# Mutating a nanobody against sulfurtransferase TusA

The target is sulfurtransferase TusA.

Target sequence: MNADVKVDAKGLSCPMPIVRAKKAIDALESGQVMELETTDKGSVNDFQGWVKQTNHEMLGTEEENGVYRFFVKKV

Starting nanobody, numbered sequentially rather than by an antibody scheme: EVQLVESGGGLVQPGRSLTLSCAASGFTESIEYVGWYRQAPGKQRELVAAILDDAKLYADSVKGRFTISRDNAKNSIYLQMNSLRPEDTALYYCAALDDPKDKAYWGQGTQVTVSS

Backbone model:
Amino acid sequence: MNADVKVDAKGLSCPMPIVRAKKAIDALESGQVMELETTDKGSVNDFQGWVKQTNHEMLGTEEENGVYRFFVKKV
Amino acid sequence: EVQLVESGGGLVQPGRSLTLSCAASGFTESIEYVGWYRQAPGKQRELVAAILDDAKLYADSVKGRFTISRDNAKNSIYLQMNSLRPEDTALYYCAALDDPKDKAYWGQGTQVTVSS
Repeated sequence: MNADVKVDAKGLSCPMPIVRAKKAIDALESGQVMELETTDKGSVNDFQGWVKQTNHEMLGTEEENGVYRFFVKKV
Repeated sequence: EVQLVESGGGLVQPGRSLTLSCAASGFTESIEYVGWYRQAPGKQRELVAAILDDAKLYADSVKGRFTISRDNAKNSIYLQMNSLRPEDTALYYCAALDDPKDKAYWGQGTQVTVSS
């Protein structure tokens, strides 16, 4: 799945992955897609919960060798 | 210098309530992220509740029982813990992000023990 911006948060602990993702999506225009990569399991639930509280759209999620990828479209 | 100081922990019986407080000082910029974490003996530190801008996040295990809030005038973060259970026993930490430095700060922790 393609993204307009990629946020690399691999190796970072809470709360850094979510904070970096929010900064990136705040800078996007409506319709653009952000990809977040994280290795922190605690951030998976937190990030998904945060996206649900926004108007943004979760397009997809991937998991590969302990790397979690989230694709979020800015609404 | 940036400091976070937790207070309000203690020993309580199951079903009772506690309010944790976190006093923040030394921040020169607005704080974008604040949160409460906990670590039980032999377990990893886990998120309990957080505020990211206006959004509140809760761990599934505490939803409906815990409420996070923030008083910007006092630079304080609170965690209201209701219906406490023995499994809530842990050292509770306050965390905040110093946004310009991209750095999270942690307090020393306050112990909460829920036991008969």

All structures, and all verdicts on whether a mutation strengthens, weakens or preserves binding, are computed rather than measured.

## Trial 1: Leu57Ile

Leu57, in the binder's CDR2, rests against target Trp50. Predicted affinity with Leu57Ile is essentially unaltered, so leucine stays. Isoleucine touches the same tryptophan, which suggests that either branched hydrocarbon can cover the ring.

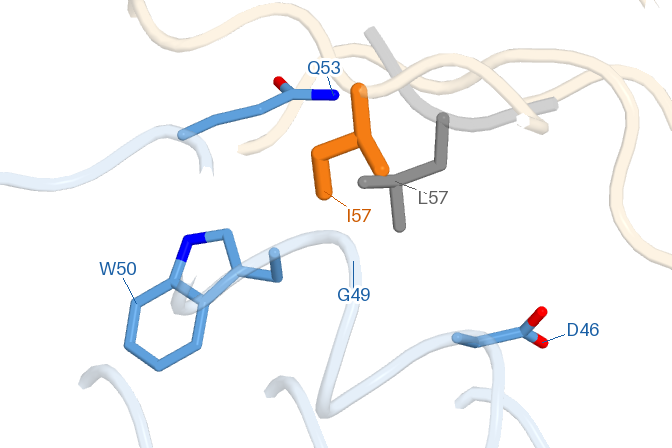
Leu57Ile near target Asp46, Trp50 and Gln53, with the old side chain gray, the new one orange and target residues blue. Only one of the repeated predictions is pictured each time, with dashes for its possible hydrogen bonds; the text goes by what most predictions agree on, which may be fewer bonds.

## Trial 2: Asp102Glu

Asp102 in CDR3 lies against target Met16 and forms a salt bridge with target Arg20. Against the best design so far, Asp102Glu is predicted to be about equivalent and is not kept. Glutamate preserves both contacts, so the extra methylene seems to add little when the charge is the same.

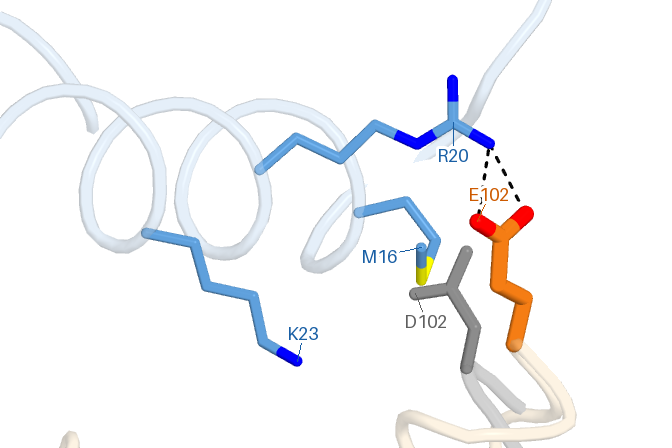
Asp102Glu beside target Met16, Arg20 and Lys23.

## Trial 3: Glu32Tyr

Glu32 in CDR1 makes a salt bridge with target Lys22. The Glu32Tyr variant is expected to gain affinity and becomes the best design so far.

Tyrosine gives up the bridge and lies against target Val19 and Lys23, while binder Leu52 picks up target Ile18. A lysine has a long hydrocarbon stem beneath its charge, and covering that stem and the valine with a ring is probably worth more than the ion pair.

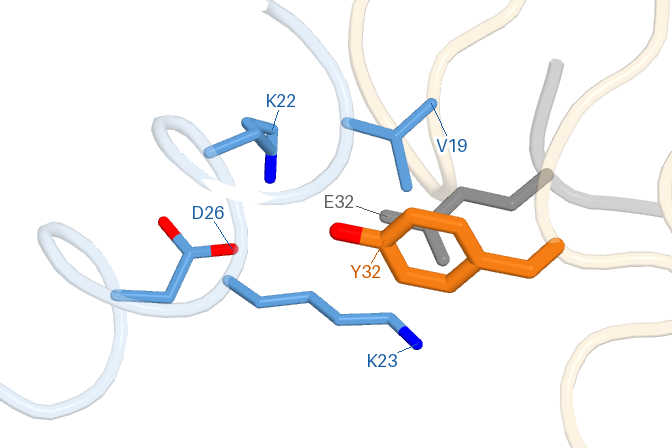
Glu32Tyr among target Val19, Lys22, Lys23 and Asp26.

## Trial 4: Leu52Asp

Leu52 in CDR2 sits against target Ile18 and Lys22. With Leu52Asp, binding is expected to fall far below that of the best design so far, and the mutation is dropped.

The variant cannot be placed reliably on the target, so its contacts are unknown. A likely cause is the cost of stripping water from a carboxylate to set it beside an isoleucine.

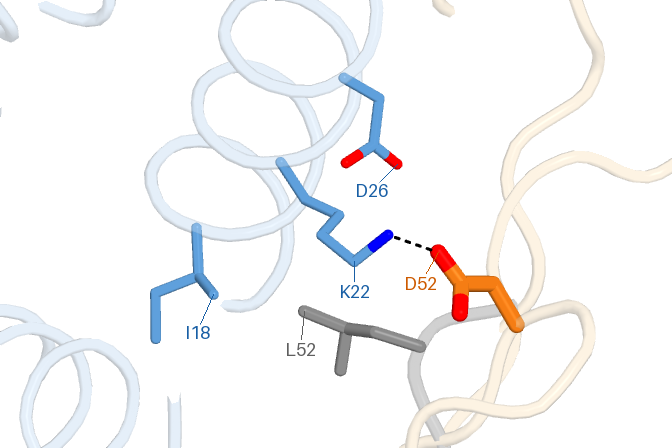
Leu52Asp with target Ile18, Lys22 and Asp26.

## Trial 5: Tyr33Lys

Tyr33 in CDR1 covers target Pro15 and Val19. Introducing Tyr33Lys lowers the predicted affinity, so tyrosine stays.

No dependable binding geometry emerges. Lysine is presumably a poor substitute for a ring on this nonpolar surface, and it brings positive charge toward a target helix already rich in it.

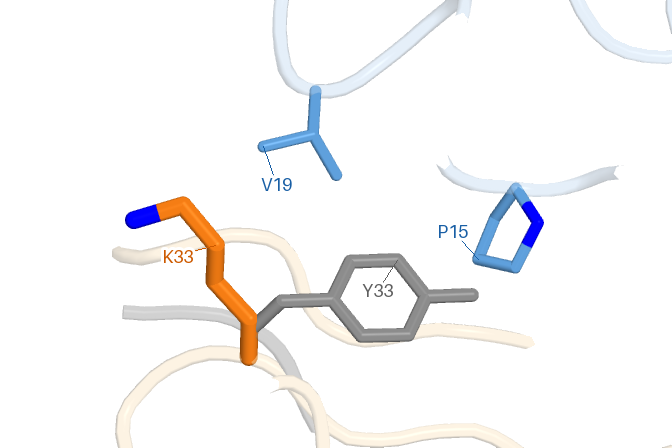
Tyr33Lys with target Pro15 and Val19.

## Trial 6: Asp99Glu

Asp99 in CDR3 forms a salt bridge with target Lys23. As far as predicted binding goes, Asp99Glu is roughly neutral and is not carried forward. Glutamate keeps the bridge and also leans on the lysine, but that added contact apparently buys little.

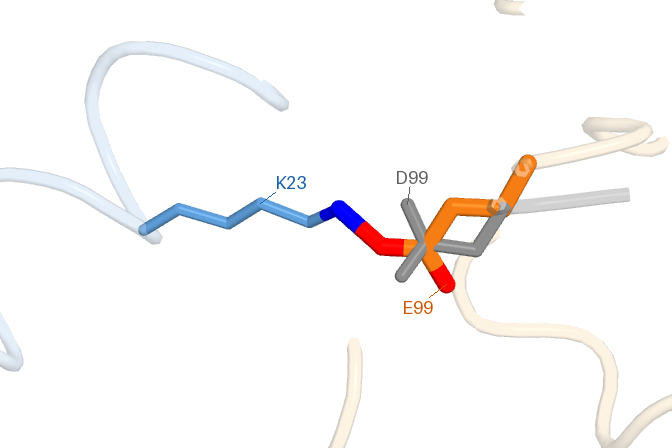
Asp99Glu next to target Lys23.

## Trial 7: Tyr32Phe

Binder Tyr32 contacts target Val19 and Lys23. The computed affinity of Tyr32Phe is about unchanged, and tyrosine remains. Phenylalanine lies across target Val19, Lys22 and Lys23, suggesting that the ring does the work and the hydroxyl is dispensable.

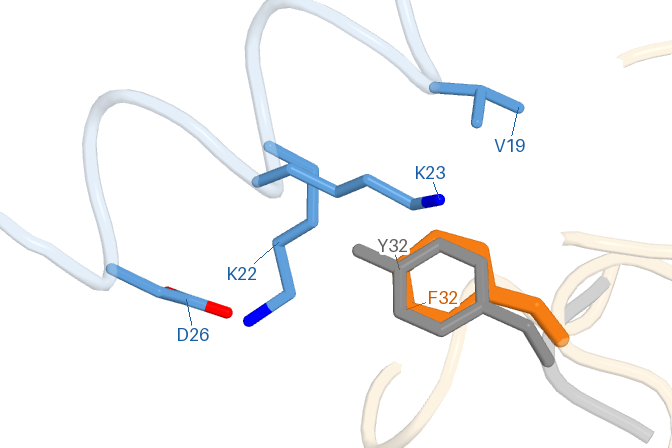
Tyr32Phe among target Val19, Lys22, Lys23 and Asp26.

## Trial 8: Ala55Glu

Ala55 in CDR2 only grazes target Lys22 and Trp50. Compared with the best design so far, Ala55Glu is predicted to bind more strongly, and it is carried forward with Glu32Tyr.

Glutamate forms a salt bridge with that lysine and a hydrogen bond with the tryptophan, and binder Leu57 gains contact with target Gln53. The benefit probably comes from a carboxylate serving polar groups to which a methyl has nothing to offer.

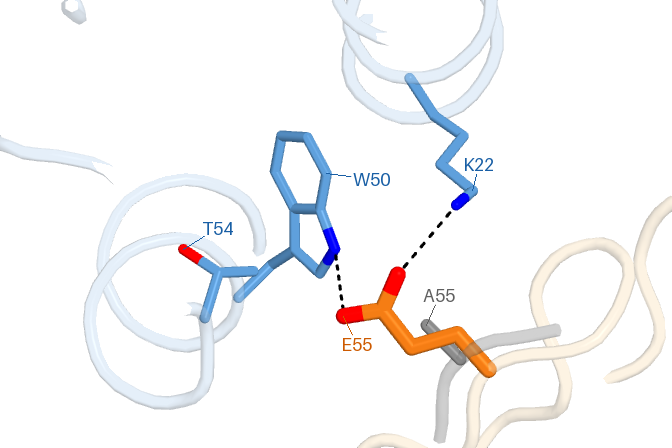
Ala55Glu near target Lys22, Trp50 and Thr54.

## Trial 9: Ala104Phe

Ala104 in CDR3 touches target Pro15. The Ala104Phe variant is expected to lose affinity and is set aside.

Phenylalanine still reaches the proline, but binder Leu52 loses target Ile18, binder Trp106 loses target Cys14, and the salt bridge from binder Asp60 to target Lys52 breaks. Such scattered losses suggest that the bulky ring shifts how the whole nanobody sits.

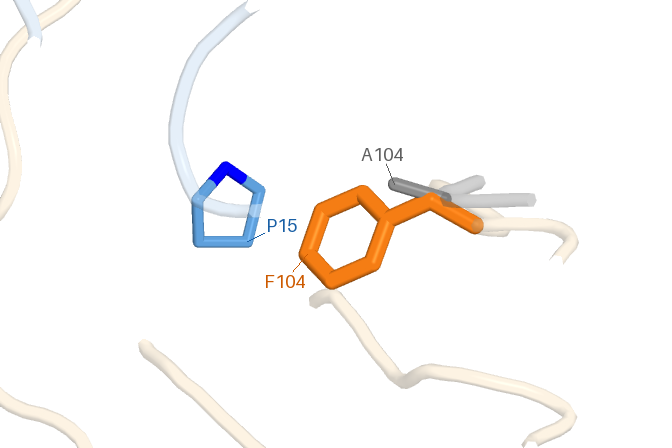
Ala104Phe beside target Pro15.

## Trial 10: Leu52Tyr

Binder Leu52 now nestles among target Ile18, Val19, Lys22 and Trp50. Once Leu52Tyr is in place, binding is expected to drop steeply relative to the best design so far, so leucine is retained.

Tyrosine keeps those contacts except target Trp50, and binder Asp102 gains target Met16. These changes hardly explain so large a loss, though a rigid ring with a polar tip may fit poorly in a space that suits leucine.

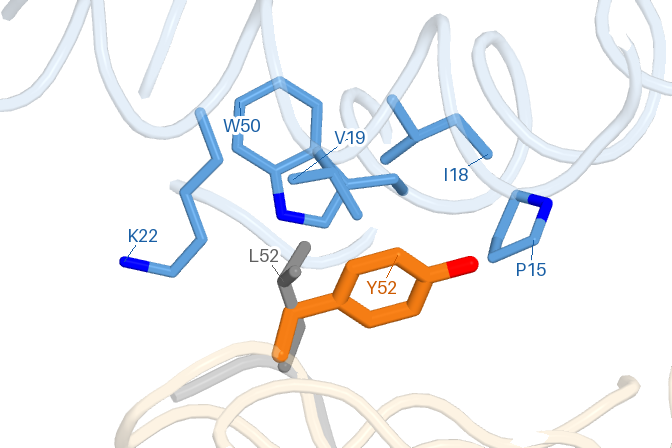
Leu52Tyr among target Pro15, Ile18, Val19, Lys22 and Trp50.

## Trial 11: Glu55Asp

Binder Glu55 has a salt bridge to target Lys22 and a hydrogen bond to target Trp50. Introducing Glu55Asp leaves predicted affinity about where it is, and glutamate stays.

Aspartate makes both interactions, although binder Leu57 lets go of target Gln53. The carboxylate seems to matter more than the length of its tether.

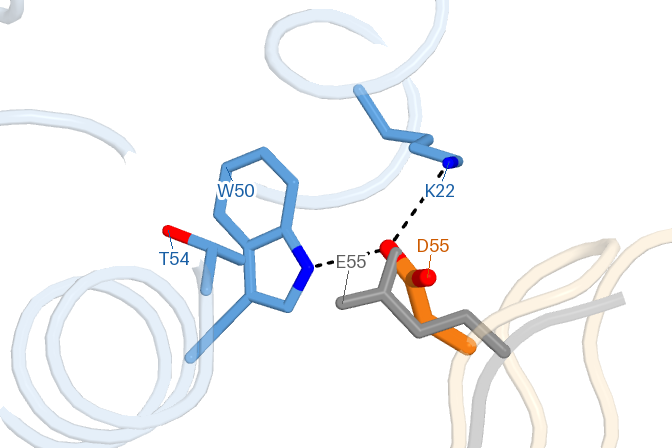
Glu55Asp near target Lys22, Trp50 and Thr54.

## Trial 12: Tyr32Asp

In the best design so far, Tyr32 spans target Val19, Lys22 and Lys23. For modelled binding, Tyr32Asp is detrimental and is discarded.

Aspartate merely brushes target Lys23, and binder Leu52 loses target Val19. Binder Lys56 gains a backbone hydrogen bond to target Gln53, apparently too little to compensate. Even with lysines nearby, a short acid seems unable to replace the ring's surface.

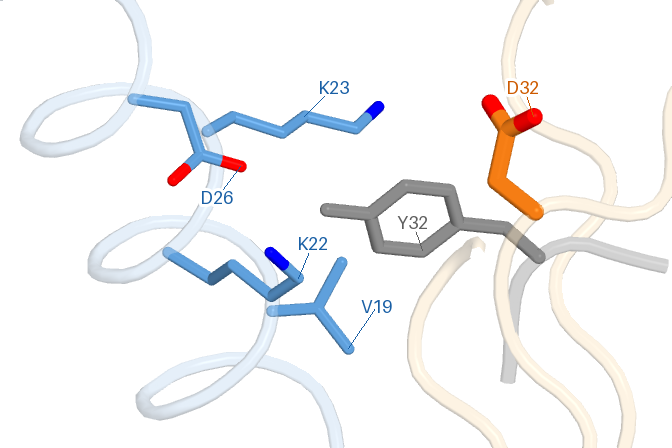
Tyr32Asp with target Val19, Lys22, Lys23 and Asp26.

## Trial 13: Tyr32Gln

This mutation puts a neutral amide in place of the binder ring that covers target Val19, Lys22 and Lys23. Predicted affinity for Tyr32Gln is compromised, so tyrosine stays.

Glutamine finds no lasting contact, binder Leu52 loses target Val19, and binder Asp60 loses its bridge to target Lys52. Since glutamine is uncharged, missing packing is the likeliest problem it shares with the acids.

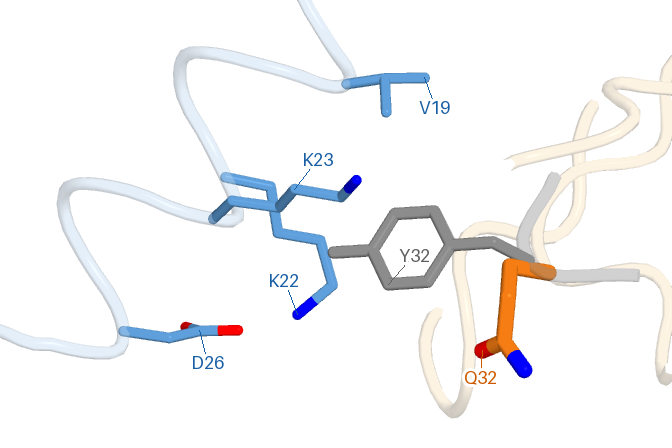
Tyr32Gln with target Val19, Lys22, Lys23 and Asp26.

## Trial 14: Tyr32Pro

Here proline replaces binder Tyr32, which lies on target Val19, Lys22 and Lys23. Against the best design so far, Tyr32Pro is computed to bind more weakly and is not adopted.

Proline holds no consistent contact with TusA. Binder Tyr33 also loses target Pro15, and binder Leu52 loses target Ile18 and Val19. Besides removing the aromatic surface, proline may bend the loop in a way that unsettles its neighbours.

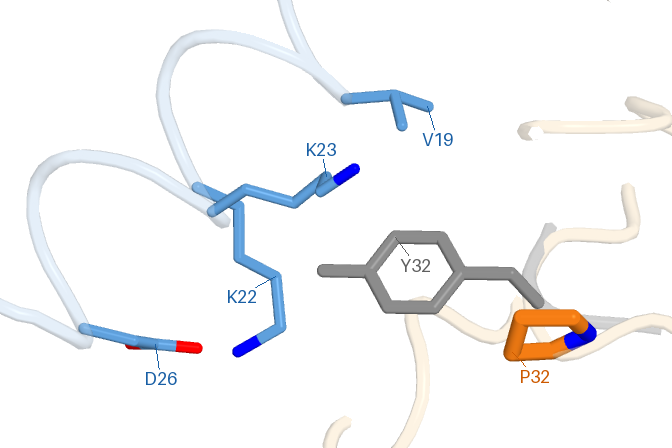
Tyr32Pro with target Val19, Lys22, Lys23 and Asp26.

## Trial 15: Ile31Pro

Ile31 in CDR1 has no persistent contact with the target. The Ile31Pro variant is predicted to gain a great deal of affinity and becomes the best design so far.

Proline makes no regular contact either, while binder Leu97 loses target Val19 and binder Asp99 loses its bridge to target Lys23. The contacts therefore do not explain the gain. One possibility is that proline, by restricting the backbone here, holds CDR1 in a shape that presents Tyr32 and Tyr33 well.

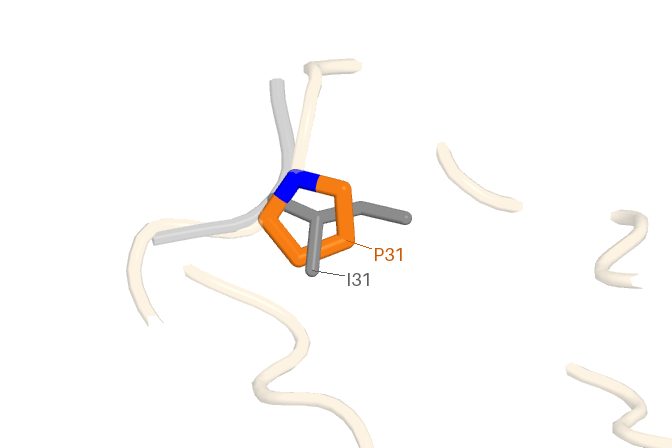
Ile31Pro, with no target residue close enough to be drawn.

## Trial 16: Ala104Gln

Binder Ala104 still rests on target Pro15. With Ala104Gln, binding is expected to decrease sharply from the best design so far, and alanine is kept.

Glutamine maintains the proline contact, and binder Leu97 and Asp102 gain target Val19 and Met16, respectively. However, binder Trp106 loses target Cys14, as it does with Ala104Phe. An aromatic and a polar replacement both fare worse, which points to size as the trouble.

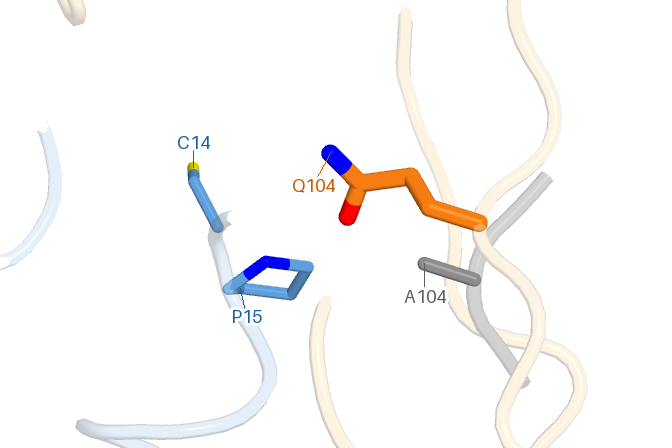
Ala104Gln beside target Cys14 and Pro15.

## Trial 17: Leu52Asp

This time Leu52Asp is made in a binder that also carries Pro31 and Glu55, where Leu52 contacts target Ile18, Val19, Lys22 and Trp50. Introducing it greatly reduces predicted affinity, so leucine remains.

Again there is no trustworthy bound arrangement. The gains elsewhere appear unable to offset a charge in this largely nonpolar spot.

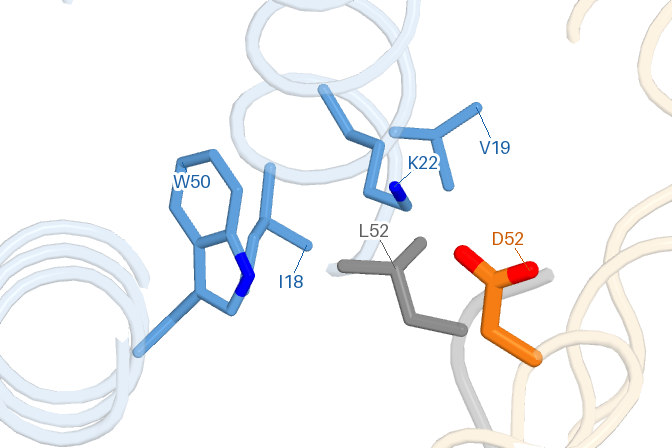
Leu52Asp laid onto the earlier design's pose, with target Ile18, Val19, Lys22 and Trp50.

## The final design: Ile31Pro/Glu32Tyr/Ala55Glu

The best design overall carries Ile31Pro/Glu32Tyr/Ala55Glu. It is predicted to bind far better than the starting nanobody, and its interface is modelled with confidence.

Final sequence: EVQLVESGGGLVQPGRSLTLSCAASGFTESPYYVGWYRQAPGKQRELVAAILDDEKLYADSVKGRFTISRDNAKNSIYLQMNSLRPEDTALYYCAALDDPKDKAYWGQGTQVTVSS

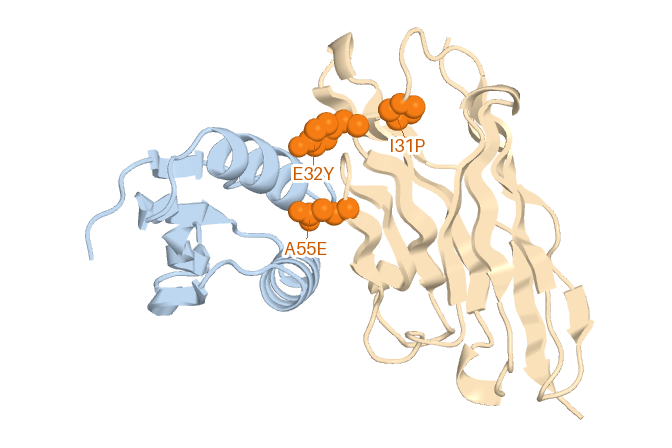
The final complex, with the target pale blue, the binder pale orange and the Ile31Pro/Glu32Tyr/Ala55Glu side chains as orange spheres.

## What TusA wants from a binder

The predictions favor nonpolar cover for target Pro15, Ile18, Val19 and Trp50, extending onto Lys22 and Lys23. On the binder, that means leucine at 52, tyrosine or phenylalanine at 32, tyrosine at 33, and leucine or isoleucine at 57. They also favor a small alanine at binder position 104, which leaves nearby Trp106 against target Cys14, and proline at binder position 31, perhaps for loop shape.

Around this patch, the models pair binder acids with the target's basic residues. The clearest case is binder position 55, where glutamate or aspartate engages target Lys22 and Trp50. In the final design, binder Asp54, Asp60 and Asp102 also bridge to target Lys22, Lys52 and Arg20, respectively, though no trial isolates the worth of those bridges. Lengthening the binder's acids at 99 or 102 brings no predicted gain.

The predictions argue most strongly against aspartate or tyrosine at binder position 52 and glutamine at 104. They also disfavor phenylalanine at 104, lysine at 33, and an acid, glutamine or proline at 32. A nearby target lysine is not reason enough to add an acid: predicted binding improves where the acid replaces an alanine that hardly reaches TusA, and suffers where it replaces a well-packed leucine or aromatic ring.